# Editing a nanobody against 7,8-dihydroneopterin aldolase

The target was 7,8-dihydroneopterin aldolase, a folate biosynthesis enzyme, from Acidobacteriota.

Target sequence: MDQVFIHRLETYCIVGVNPWEREVQQKVCLDIVMDCSTREAAADDDMAKAVDYRAVAKAVLDLVTNSRFYLVEALAEAVAKLILEVQPRVQAVTVTVSKPGAVRFAQEVGVRIRREREKPQ

Starting nanobody sequence: EVQLVESGGGLVQTGGSLRLSCTASGSGFDFLYQGWYRQVPGTQYELVAGITIGGLKYYEDSVKGRFTISRDNAKNTLYLQMNSLKPEDTGMYYCAGLSIYSSTFSWGQGTQVTVSS

The site was mostly helical, spanning target residues A55 to N66 and A74 to V86, with S67 and F69 in the loop between. Each chain is numbered sequentially, without antibody numbering conventions. Edited positions belong to the nanobody, and the residues they touch belong to the target. All structures and binding changes here were computed, and only experiments could confirm them.

## L32→I/L98→V

L32 in CDR1 lay against target L63, N66, S67 and F69, while L98 in CDR3 touched A78. Computed binding went down, so the starting design remained the running best. No reliable binding arrangement emerged. Both replacements branch nearer the backbone than leucine, which may have spoiled the fit.

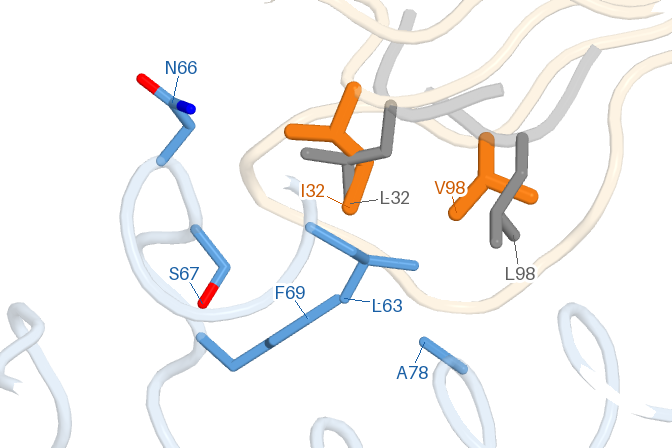
L32→I/L98→V near target L63, F69 and A78, with old side chains gray, new ones orange and target residues blue. Each close-up shows one of several predicted models, with close polar atoms joined by dashes; the discussion ignores those that don't recur across predictions.

## L32→Y/L98→Q

This candidate made the same leucines, beside target L63 and A78, more polar. Predicted affinity was lower, and the nanobody's placement was uncertain. Tyrosine's bulk or glutamine's amide may have suited these nonpolar partners poorly.

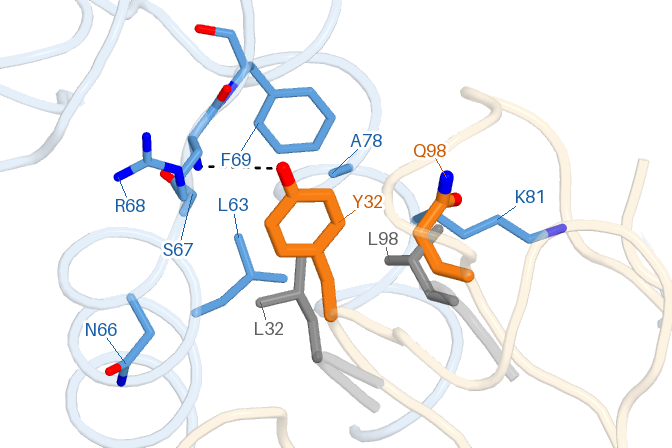
L32→Y/L98→Q near target L63, F69 and A78.

## L56→I/S103→P

L56 in CDR2 touched target K58. S103 in CDR3 met A74 and E77 and made a backbone hydrogen bond to K81. Computed binding went up sharply, making this the running best. I56 added D62, and P103 added A78 while keeping the hydrogen bond. Proline may have stiffened the loop and covered the small alanines, although either edit could have contributed.

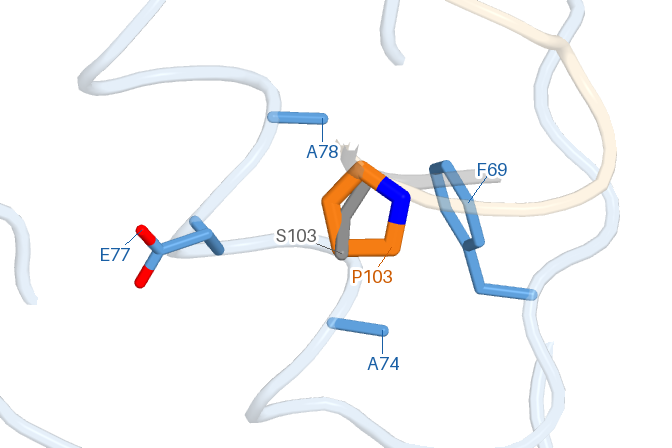
S103→P beside target F69, A74, E77 and A78.

## G54→Y/L98→D

The backbone of G54 in CDR2 hydrogen-bonded to target D62, and L98 touched A78. Predicted affinity was far lower, with no dependable model of the complex. Tyrosine may have crowded the helix, and aspartate would have put charge on a nonpolar patch.

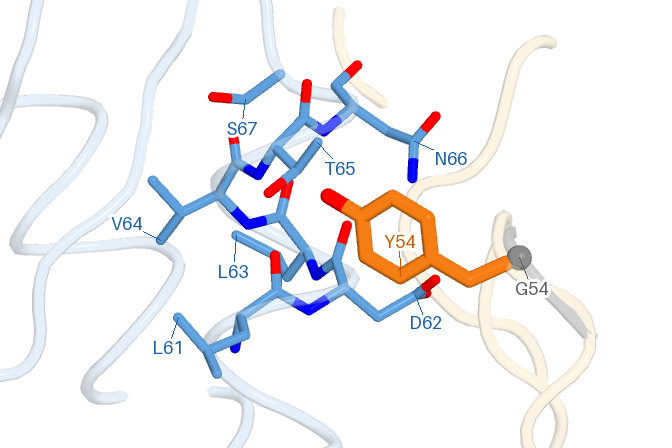
G54→Y laid onto the earlier design's pose, near target D62, T65 and N66.

## L32→F/G54→V

Both residues grew: L32 against target L63 and F69, and G54 against D62. Computed binding fell steeply, and the complex could not be modelled convincingly. Glycine permits close approaches and unusual backbone angles, so valine, like tyrosine, may not have fitted.

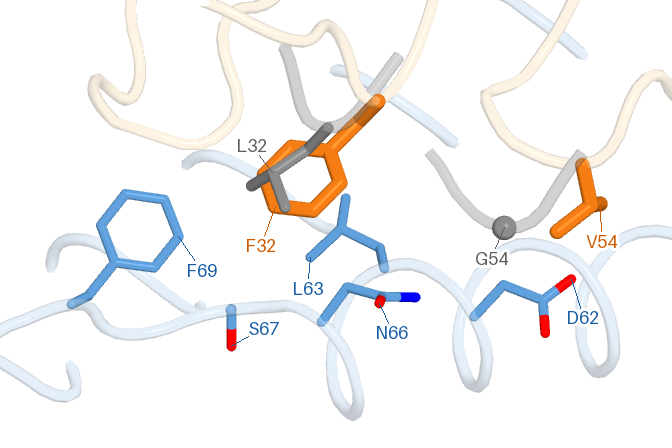
L32→F/G54→V near target D62, L63 and F69.

## S102→K

S102 in CDR3 only grazed target F69. With this single edit, predicted affinity was higher, and the candidate became the running best. Lysine also just grazed F69, so the contacts did not explain the gain.

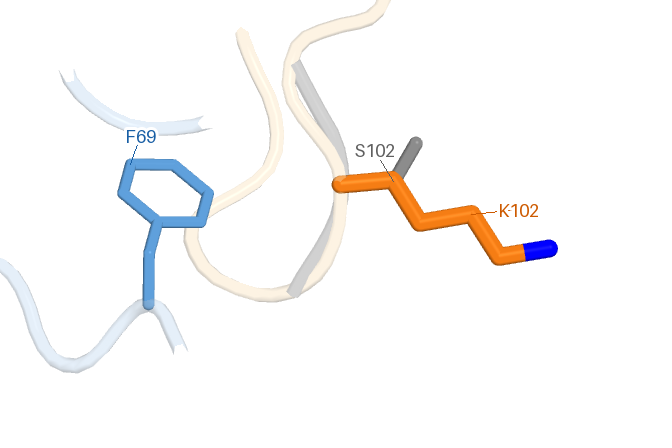
S102→K beside target F69.

## I100→P/P103→A

I100 in CDR3 brushed target N66 and F69, while P103 covered A74, E77 and A78. Computed binding went down. P100 brushed R68 and F69, and A103 kept the backbone bond to K81 but lost A78. Alanine probably covered less of the helix, though P100 might also have strained the loop.

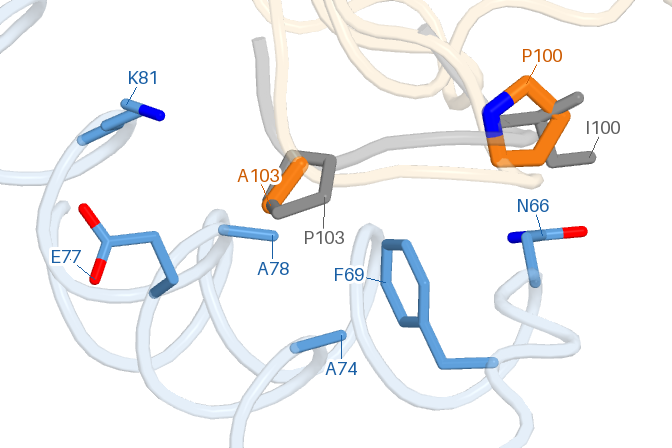
I100→P/P103→A near target N66, F69, A78 and K81.

## S99→P/F105→M

In CDR3, S99 scarcely reached target F69, whereas F105 rested on K81 and E85. The pair lowered predicted affinity. P99 remained marginal, and M105 held no lasting contact. Flexible methionine may have settled poorly on the carbon stems of those charged residues.

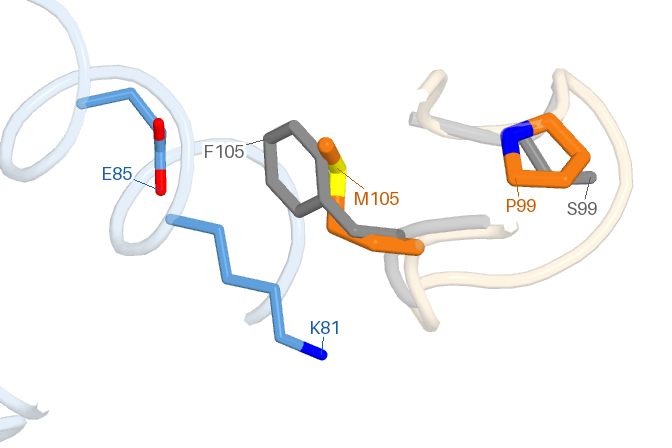
S99→P/F105→M with target K81 and E85.

## Y101→T/F105→Y

Y101 in CDR3 skimmed target F69, and F105 lay on K81 and E85. Computed binding dropped. Both replacements kept the same partners, leaving the loss unexplained by contacts.

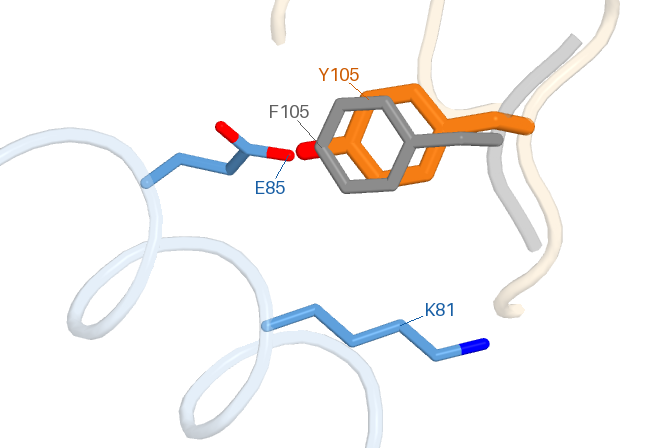
F105→Y beside target K81 and E85.

## L32→V/F105→M

L32 spanned target L63, N66, S67 and F69, while F105 met K81 and E85. Predicted affinity came out lower. The shorter V32 kept only L63 and S67, and M105 again disengaged. Nanobody I100 gained a backbone hydrogen bond to target R68, Y101 met R68, and P103 reached F69, but these additions apparently did not compensate.

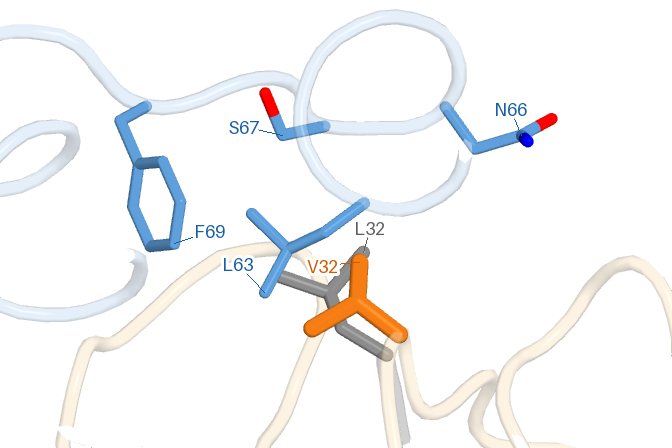
L32→V beside target L63, N66, S67 and F69.

## F29→S/Y58→F

F29 in CDR1 had no persistent target contact. Y58 in CDR2 touched target A59 and hydrogen-bonded to the backbone of A55. Computed binding went up, and both edits entered the running best. S29 stayed clear of the target, while F58 gave up the hydrogen bond and nestled against A55, A59 and V86. That nonpolar patch plausibly suited a plain ring, though S29 could have helped indirectly.

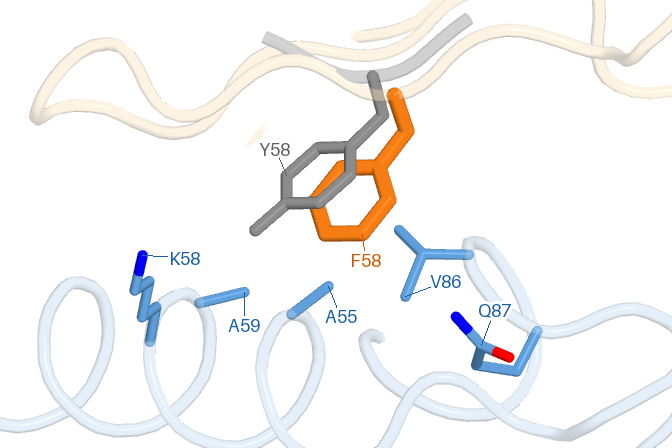
Y58→F near target A55, A59 and V86.

## Y101→G/F105→W

Y101 lightly touched target F69, and F105 bridged K81 and E85. Predicted affinity was much lower. G101 still skimmed F69, but W105 retained only E85. Tryptophan may have been too large, or glycine may have loosened the loop.

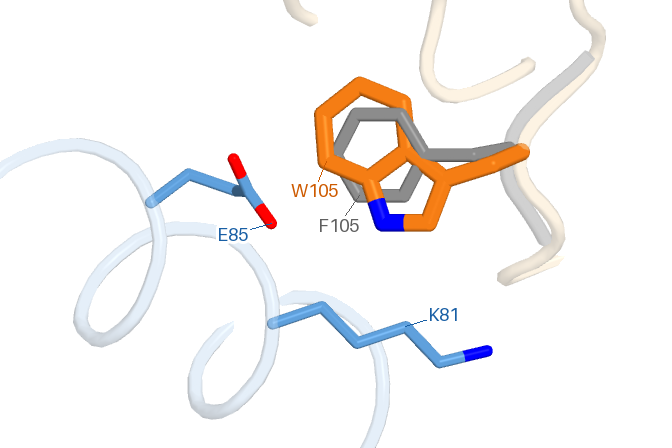
F105→W beside target K81 and E85.

## Y33→M/P103→D

Y33 in CDR1 sat on target L82 and V86, and P103 on A74, E77 and A78. Computed binding went down substantially. M33 traded V86 for E85. D103 kept E77 and the backbone bond to K81 but lost both alanines, and its charge may have repelled E77. Nanobody T52 and F58 also lost target A59, with F58 leaving A55 too.

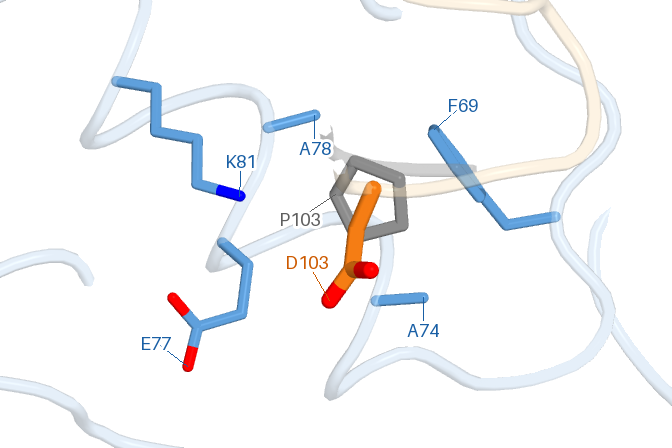
P103→D near target A74, E77, A78 and K81.

## F58→D/F105→I

F58 covered target A55, A59 and V86, and F105 touched K81 and E85. This candidate had lower predicted affinity. I105 kept both partners and nanobody T52 gained packing against target D62, but D58 merely brushed V86. Uncovering the nonpolar patch was a likely cost.

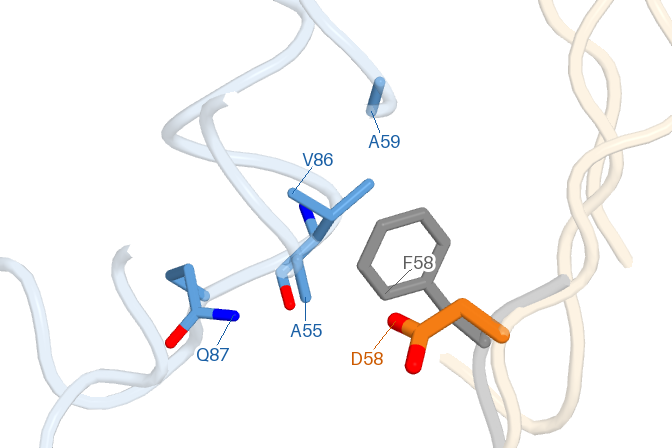
F58→D near target A55, A59 and V86.

## L32→S/T52→H

L32 lay against target L63 and the following loop. T52 in CDR2 touched A59 and hydrogen-bonded to D62. Computed binding fell a long way, and no trustworthy arrangement was found. Serine offered little nonpolar surface, and histidine may have been too bulky beside D62.

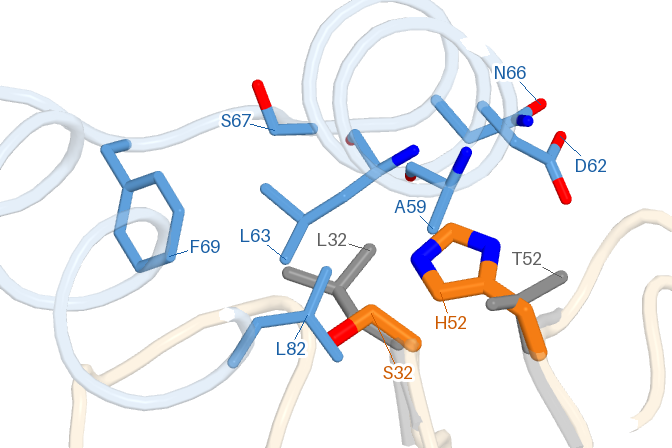
L32→S/T52→H near target A59, D62, L63 and F69.

## F58→Q/P103→Y

F58 and P103 each covered target alanines, A55 and A59 for the first, A74 and A78 for the second. Predicted affinity was far lower, with the binding geometry unresolved. Glutamine's polarity or tyrosine's size could have disrupted these close fits.

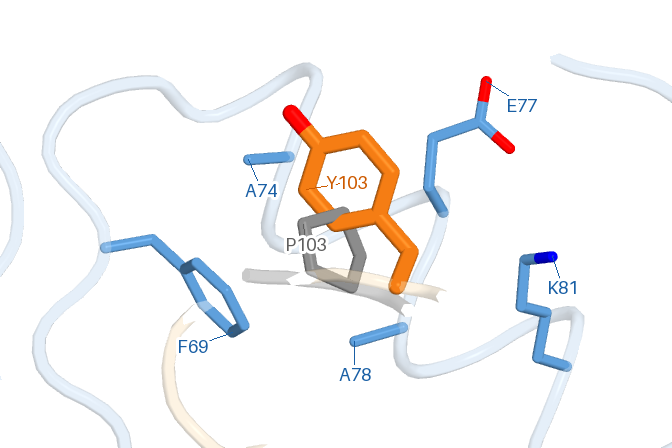
P103→Y near target F69, A74, E77 and A78.

## Y101→I/F105→L

Y101 made glancing contact with target F69, and F105 leaned on K81 and E85. Computed binding went up, giving a new running best. Both replacements kept their partners. Nanobody I56 gained target A59, while P103 lost its backbone bond to K81. Leucine may have fitted more snugly, but its effect could not be separated from that of I101.

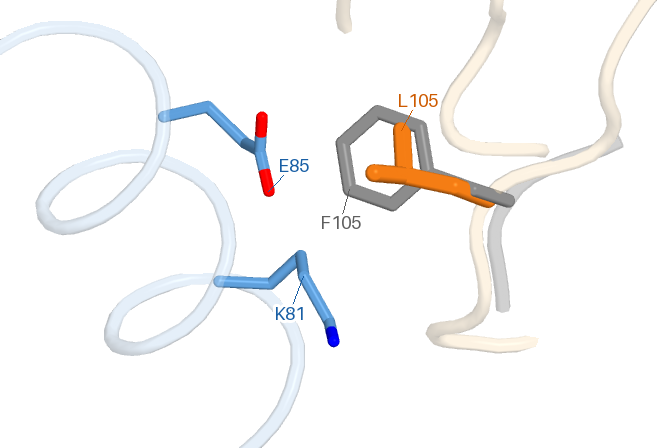
F105→L beside target K81 and E85.

## The resulting design

The best design overall carried F29→S/L56→I/Y58→F/Y101→I/S102→K/S103→P/F105→L. Its predicted affinity was far higher than the starting design's, and its interface was modelled with confidence.

Final nanobody sequence: EVQLVESGGGLVQTGGSLRLSCTASGSGSDFLYQGWYRQVPGTQYELVAGITIGGIKFYEDSVKGRFTISRDNAKNTLYLQMNSLKPEDTGMYYCAGLSIIKPTLSWGQGTQVTVSS

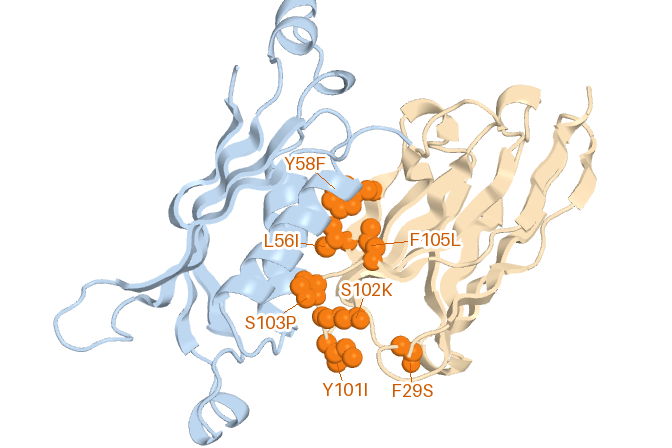
The final complex, with the target pale blue, the nanobody pale orange and side chains that differ from the start as orange spheres.

## What this target wants

The predictions favored nonpolar side chains of suitable size on the helices. Nanobody L32 covered target L63 and F69, Y33 covered L82 and V86, and I56 and F58 shared the patch around A59. In CDR3, L98 and P103 flanked target A78, and L105 rested on K81 and E85. Lysine was favored over serine at nanobody position 102, for unclear reasons.

Hydrogen bonds centered on two target acids. D62 engaged nanobody T52 and the backbones of I53 and G54, while E85 engaged framework Y37.

The predictions argued against replacing nanobody L32 or L98, enlarging T52 or G54, and putting acidic or bulky polar groups over the target's alanines. At nanobody position 105, leucine and phenylalanine appeared in better designs than methionine, isoleucine, tyrosine or tryptophan did. Because nearly all edits came in pairs, these preferences remained inferences about individual positions.